# A nanobody interface with a molybdopterin dinucleotide-binding domain

The starting design is a 115-residue nanobody that lies with both its CDR loops and part of its framework against the target, a molybdopterin dinucleotide-binding domain-containing protein from Gemmatimonadaceae. All structures and binding effects here are computed, not measured, and may be mistaken.

Target sequence: MSPLYKRPQSARPMRVAHFQATRLSDPERGPQVRINADEAKQRMLEDGELVIVEGPRRQQLATLLIDDTLKRGDVAVRDVAGVAPSEIVYILKPDLDAPPEVGRFV

Starting nanobody: QVQLQESGGGLVQPGGSLRLSCAASGSVSRIIAMGWYRQPPGKQREWVATILSNGMLWYADSVKGRFAISRDNAKNTVYLQMNDLKPEDTAVYYCNAHVKPLQSWGQGTQVTVSS

Structure prediction before any mutation:
């Protein structure tokens, strides 16, 4: 894991319960995650906030929406690369105060 | 509130380049991210690229390696350098800024890639 995106020690994993890869014909596209209000509150995340989705193979920036049709521990993803149904991910708040490591990071 | 003004759109042949600009004014110190979305004809906006206030860059897979987002903090301006343009890049390009929890949008600038 790159030092720029360290998970908090208390961060709890979430399971991909719904997965959507949109097509060009779909009316709404782009990276989005949905979690219930309880899970958002525990992570101090708000509806509409930008989050990092840390999957098993890569990270993806996405918009967070609160969706109370989801169970605790579950996340619904749309257009999040590198994840598959039932895989474990982390929903993380970006560390905006830490500068990225330019040149060595990517 | 933050006001955004895009510029730099136009007509270009496939394989060509354009550079879009987005100047931010107003409460610019509260901006945590700026980026670009595009709306192809008859479709909703789709995400293109984002630069976070800490300098992290994020790209949609469809533009990675062809587009580059950058920022000039002194001018509160974000740029999108678009290279190797393709007809499928034709869209109205919108600048976006996040001032949690609010988002601000520009008026859009048309990019047309015509063979």
């Amino acid at each position: 894991m790159s030092p720029l995106y360290k998970r908090p020690q208390s961060a709890r994993p979430m399971r991909v319960a719904h997965f959507q890869a949109t097509r060009l014909s779909d009316p709404e596209r782009g990276p989005q995650v949905r979690i219930n209000a309880d899970e958002a509150k525990q992570r101090m995340l708000e509806d509409g906030e930008l989050v990092i989705v840390e999957g098993p193979r890569r990270q993806q920036l996405a918009t967070l929406l609160i969706d109370d049709t989801l169970k605790r521990g579950d996340v619904a993803v749309r257009d999040v690369a590198g994840v598959a149904p039932s895989e474990i991910v982390y929903i993380l708040k970006p560390d905006l105060d830490a500068p990225p490591e330019v040149g060595r990071f990517v | 509130q933050v006001q955004l003004q895009e510029s730099g759109g136009g007509l270009v042949q496939p394989g060509g380049s354009l550079r879009l600009s987005c100047a931010a004014s107003g409460s610019v110190s509260r901006i945590i991210a700026m980026g670009w979305y595009r709306q192809p004809p008859g479709k909703q906006r789709e995400w293109v690229a984002t630069i976070l206030s800490n300098g992290m860059l994020w790209y949609a897979d469809s533009v990675k390696g062809r587009f580059a987002i950058s920022r000039d903090n002194a001018k509160n301006t974000v740029y999108l350098q678009m290279n190797d343009l393709k007809p499928e890049d034709t869209a109205v390009y919108y600048c976006n800024a996040h001032v949690k929890p609010l988002q601000s949008w520009g008026q859009g600038t048309q990019v047309t890639v015509s063979s």

Numbering runs sequentially along each chain, without an antibody scheme. The binder's CDR2 covers target strand residues I52 and Q59 to L61, and reaches the target loop around L96. CDR1 also meets that leucine, while CDR3 sits by target E49 and L50. The framework lies along the target loop from L24 to P31, and supplies salt bridges from binder E46 to target R29 and from binder D61 to target R58.

Each design is made from the best one so far, called the template, and is compared with it. The starting design is the first template.

## CDR2 and its neighbours over target L61 and L96

The first design combines T50F and W58V in CDR2. Binder T50 rests on target L61, and W58 spreads over target I52, Q59, Q60 and L61. By the model, the result is far less likely to bind. It has no reliable pose, so crowding at position 50 and lost coverage at 58 are only possible explanations.

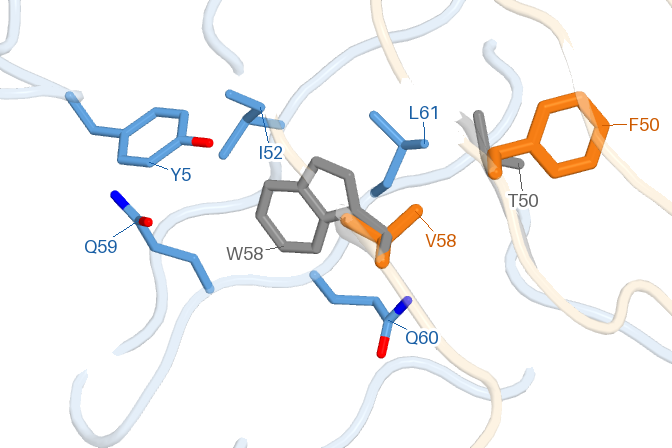
T50F and W58V by target I52, Q59, Q60 and L61, with old side chains gray, new ones orange and target residues blue. In every panel, a dashed line is a polar contact in that particular model; some don't hold up in repeat predictions, and the text doesn't count them.

I32V in CDR1 and L52F in CDR2 replace two residues that lean on target L96. The model rates this design less likely to bind. The pose changes, with F52 touching target L50, L61 and L96 while V32 has no lasting contact. The larger ring may fit only when the binder shifts.

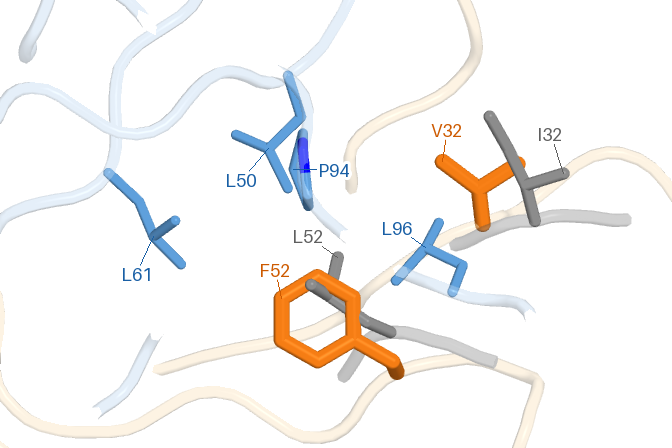
I32V and L52F beside target L50, L61, P94 and L96.

L52F next comes with G55T. Binder L52 contacts target L96, and G55 just grazes target P100. Binding becomes much less likely in the model, which cannot place the nanobody with confidence. Glycine allows backbone angles that threonine resists, so the CDR2 turn may be strained.

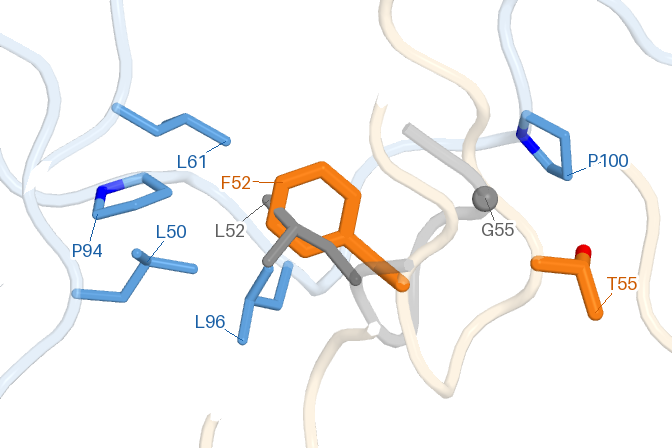
L52F and G55T near target L61, L96 and P100.

G55Y and W58Y put tyrosines in place of the glycine near target P100 and the tryptophan over target I52 and Q59 to L61. The predicted chance of binding falls sharply, and no dependable pose emerges. Position 58 stays aromatic, which casts some suspicion on the loss of glycine, but the effects cannot be separated.

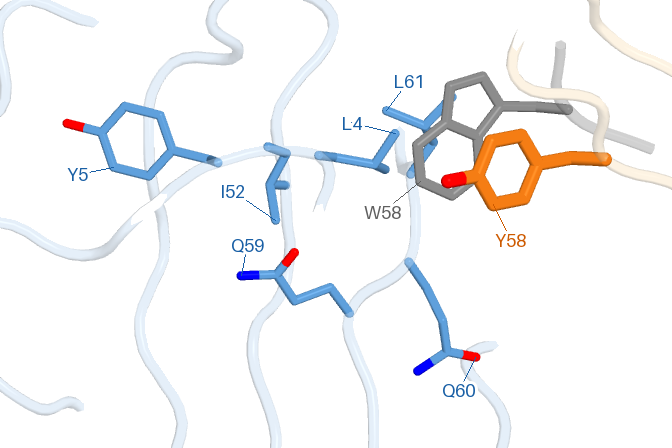
W58Y with target I52, Q59, Q60 and L61.

## The CDRs between target L50 and the D95 to P100 loop

N54V replaces a CDR2 asparagine that hydrogen-bonds to the backbone of target D95 and A98 and touches L96 and P100. Its partner, H98L, replaces a CDR3 histidine lying on target L50. The model finds this pair far less likely to bind and leaves its placement uncertain. Valine's side chain cannot form hydrogen bonds, a plausible part of the cost.

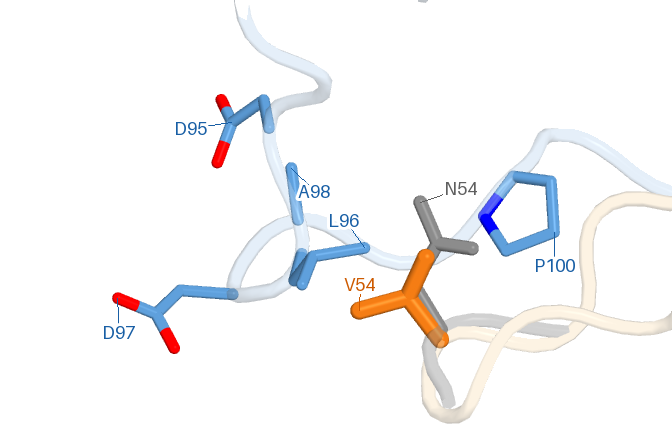
N54V beside target D95, L96, A98 and P100.

L52M and W58H alter the binder's contact with target L96 and its broad cover of target I52 and Q59 to L61. Modelled binding is much less likely, with no trustworthy pose. A flexible methionine and a smaller, more polar ring may fit these largely nonpolar surfaces less snugly.

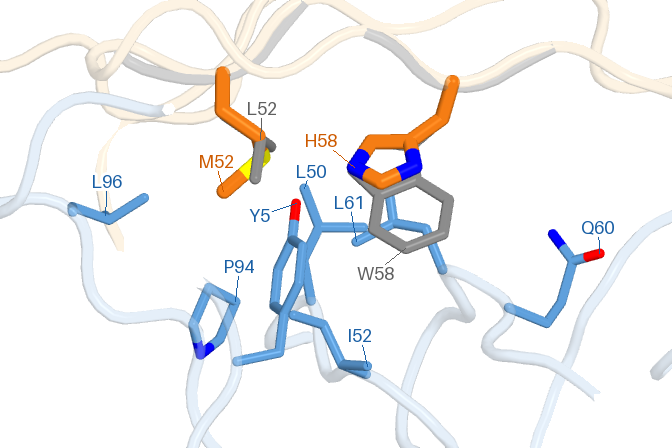
L52M and W58H among target I52, Q60, L61 and L96.

T50I and H98V place branched hydrophobic side chains where the template meets target L61 and L50, respectively. This design is far less likely to bind, by the model. There are no reliable contacts to explain why, but facing a leucine is evidently no guarantee that a greasier residue helps.

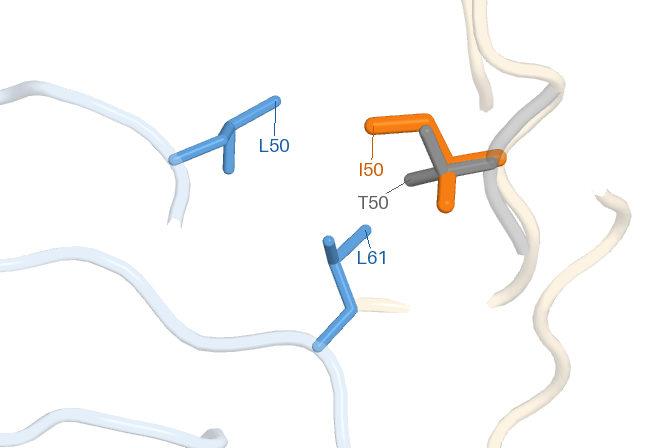
T50I next to target L50 and L61.

W58K replaces the ring over target I52 and Q59 to L61, while K100N removes a CDR3 lysine that touches target E49 and lies near the like-charged target K93. The model puts binding at much lower odds and settles on no clear pose. Any relief of repulsion may be outweighed by bringing a charge onto the strands' nonpolar side chains.

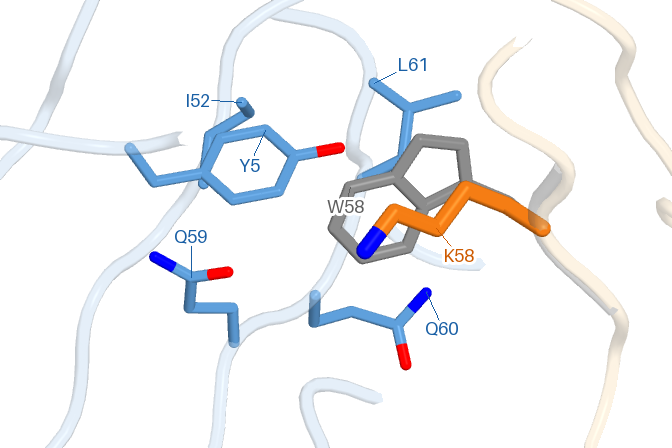
W58K over target I52, Q59, Q60 and L61.

N54F and M56F bring two rings into CDR2. Binder N54 bonds to the backbone of target D95 and A98, and M56 nestles against target L4, Y5, P100 and F105. Binding is predicted to be far less likely. The pose is unresolved, though lost hydrogen bonds and added bulk are reasonable suspects.

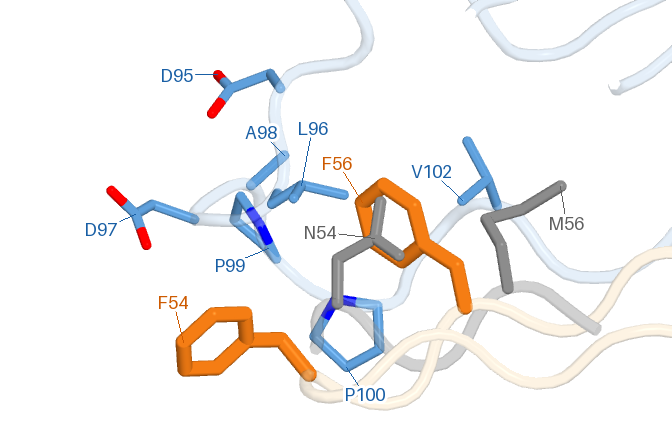
N54F and M56F along target D95 to P100.

L52Y and G55L enlarge the leucine on target L96 and the glycine at the edge of target P100. The design comes out less likely to bind in the model. It adopts another pose, where Y52 meets target L50 and L96 and L55 finds no consistent partner. The extra bulk may again displace CDR2.

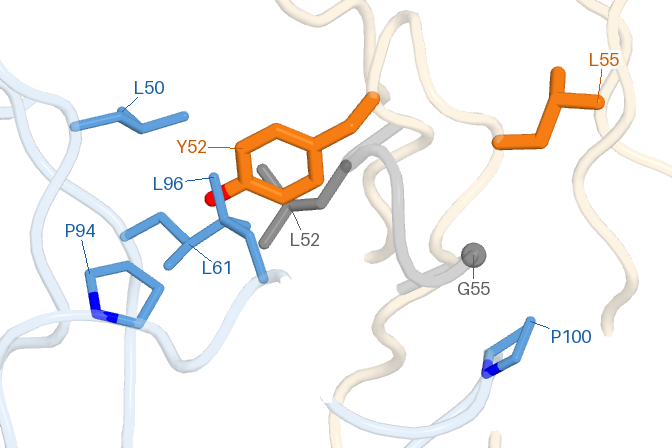
L52Y and G55L near target L50, L96 and P100.

T50A and H98N shorten the side chains that touch target L61 and L50. The modelled likelihood of binding drops steeply, and no convincing arrangement appears. The smaller residues may fall short of the two leucines, although size alone cannot explain position 50, where designs with larger residues also lose.

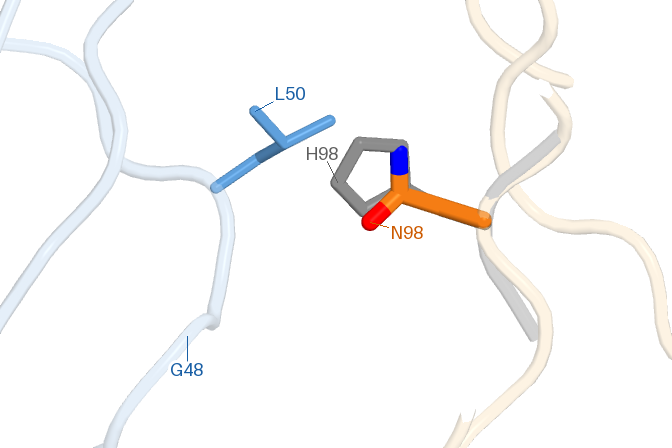
H98N beside target G48 and L50.

I32M changes the CDR1 contact with target L96, and N54R replaces the asparagine bonded to the backbone of target D95 and A98. By the model, binding is far less likely. In an altered pose, binder R54 forms a salt bridge with target D97 and M32 holds no stable contact. The new charge pair apparently does not repay what is lost.

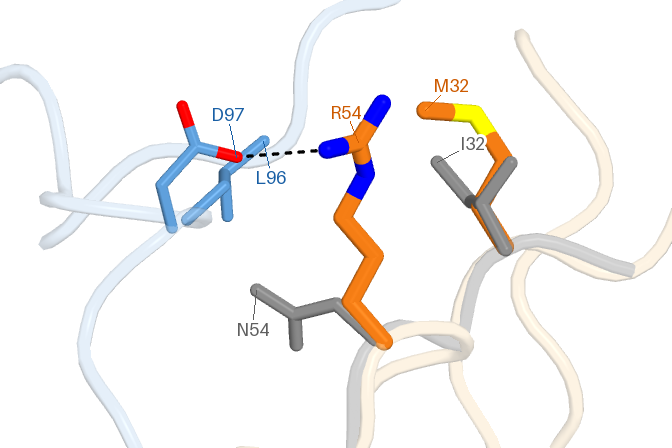
I32M and N54R with target L96 and D97.

## CDR2 and CDR3 along the target strands

W58Q exchanges the ring on target I52 and Q59 to L61 for an amide, and H98R lengthens the residue on target L50. The model judges this design more likely to bind, and it becomes the template with both replacements.

Binder Q58 lies against target Q60 and L61 and hydrogen-bonds to the L61 backbone. Binder R98 keeps the contact with target L50 and adds a hydrogen bond to T63. In the framework, Y37 gains contact with target E28, and Q44 trades contact with target P27 for bonds to the backbone of R23 and D26. Binder E46 loses its salt bridge, and N54 its bond to target A98. Side chains that combine packing with hydrogen bonding may suit these strands, but neither replacement can be credited alone.

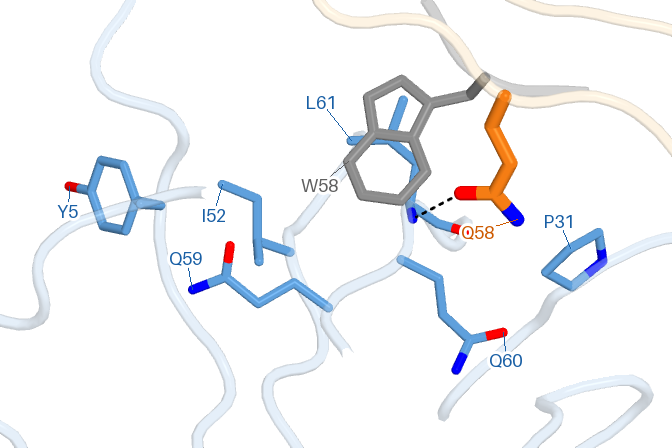
W58Q against target I52, Q59, Q60 and L61.

On this template, L52Y replaces a leucine now touching target L61, P94 and L96, and P101N replaces a CDR3 proline that brushes target D47 and G48. The design is much less likely to bind, according to the model, and lacks a credible pose. It adds to the suspicion that leucine's shape suits position 52.

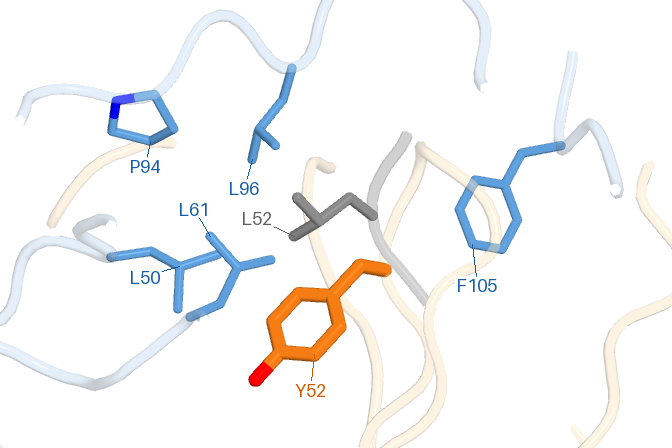
L52Y among target L50, L61, P94 and L96.

M56R and P101R introduce arginines where the methionine contacts target L4 and L61 and the proline skims target D47 and G48. Predicted binding becomes more likely, and both replacements enter the template.

Binder R56 hydrogen-bonds to target Q59 and touches P100. Binder R101 lies along target E46, G48 and E49, forming a salt bridge with that E46. Elsewhere, binder N54 regains its bond to target A98, L57 reaches target V106, and Q58 swaps packing on target L61 for a bond to the Q59 backbone. Binder K100 is also no longer close to target K93. A better charge match around CDR3 may contribute, as may the new hydrogen bonds.

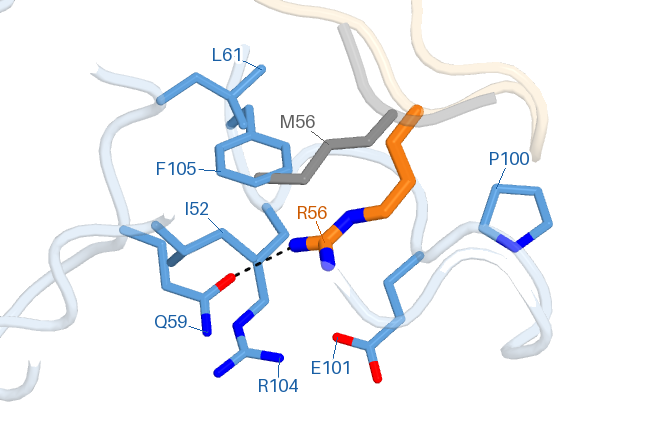
M56R near target Q59, L61 and P100.

I32T makes the residue on target L96 smaller and more polar. Alongside it, Q58F replaces the glutamine that hydrogen-bonds to target Q60 and the backbone of Q59 and L61. This pair is more likely to bind, by the model, and is carried forward.

Binder T32 still touches target L96, F58 covers target I52, Q60 and L61, and R98 gains a bond to the target G48 backbone. Binder N54 gives up its bond to target A98, while L57 and R101 lose their packing against target V106 and E46. Burying nonpolar strand surface may outweigh these losses, though the threonine's share is unknown.

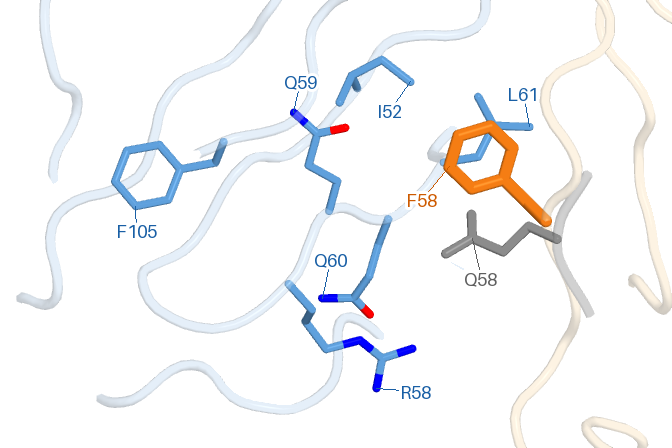
Q58F over target I52, Q59, Q60 and L61.

S53V replaces a CDR2 serine in glancing contact with target L96, and F58W enlarges the ring on target I52, Q60 and L61. The model finds the design about as likely to bind as the template, which is kept. Binder V53 now rests on target L96 and W58 extends to target Q59, yet the added contact brings no clear benefit.

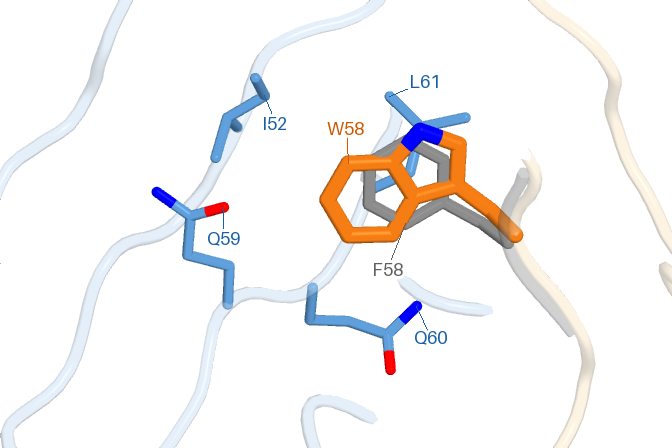
F58W against target I52, Q59, Q60 and L61.

## The whole interface

The best design overall carries I32T, M56R, W58F, H98R and P101R. By the model, it is far more likely to bind than the starting design, and its interface is predicted with confidence.

Final nanobody: QVQLQESGGGLVQPGGSLRLSCAASGSVSRITAMGWYRQPPGKQREWVATILSNGRLFYADSVKGRFAISRDNAKNTVYLQMNDLKPEDTAVYYCNARVKRLQSWGQGTQVTVSS

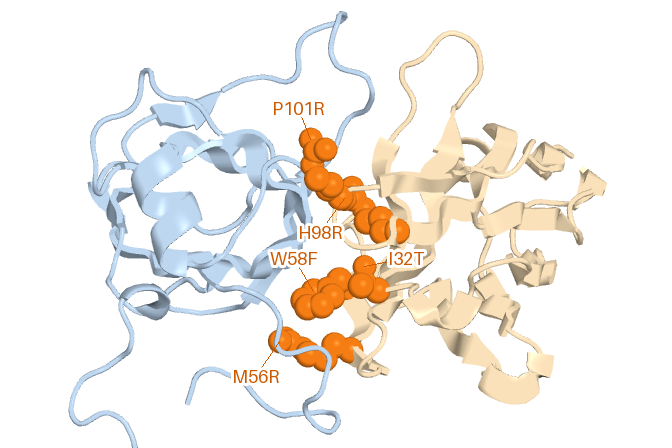
The final complex, with the target pale blue, the binder pale orange and side chains that differ from the start as orange spheres.

The predictions favor a compact centre, with binder T50 on target L61, L52 between target L61 and L96, and N54 bonded to the target D95 backbone. Every design that replaces one of these, or G55, fares worse. Replacements always come in pairs, however, so each preference is an inference.

At binder position 58, the predictions favor phenylalanine or tryptophan over target I52, Q60 and L61, though glutamine can serve through hydrogen bonds. Threonine at binder position 32 is enough to reach target L96. Around this centre, arginines are favored where they find partners: R56 with target Q59, R98 with target G48, L50 and T63, and R101 with target G48. The earlier salt bridge from R101 is not among the final contacts.

The framework also carries the predicted interface. Binder Q44, R45 and W47 hydrogen-bond to the backbone of the target loop from R23 to R29, the rings of Y37 and W47 meet target E28 and P31, and D61 pairs with target R58. The predictions favor keeping these contacts while avoiding aromatic rings at binder position 52, any side chain at 55, the loss of the amide at 54, and shorter or purely hydrophobic residues at 98.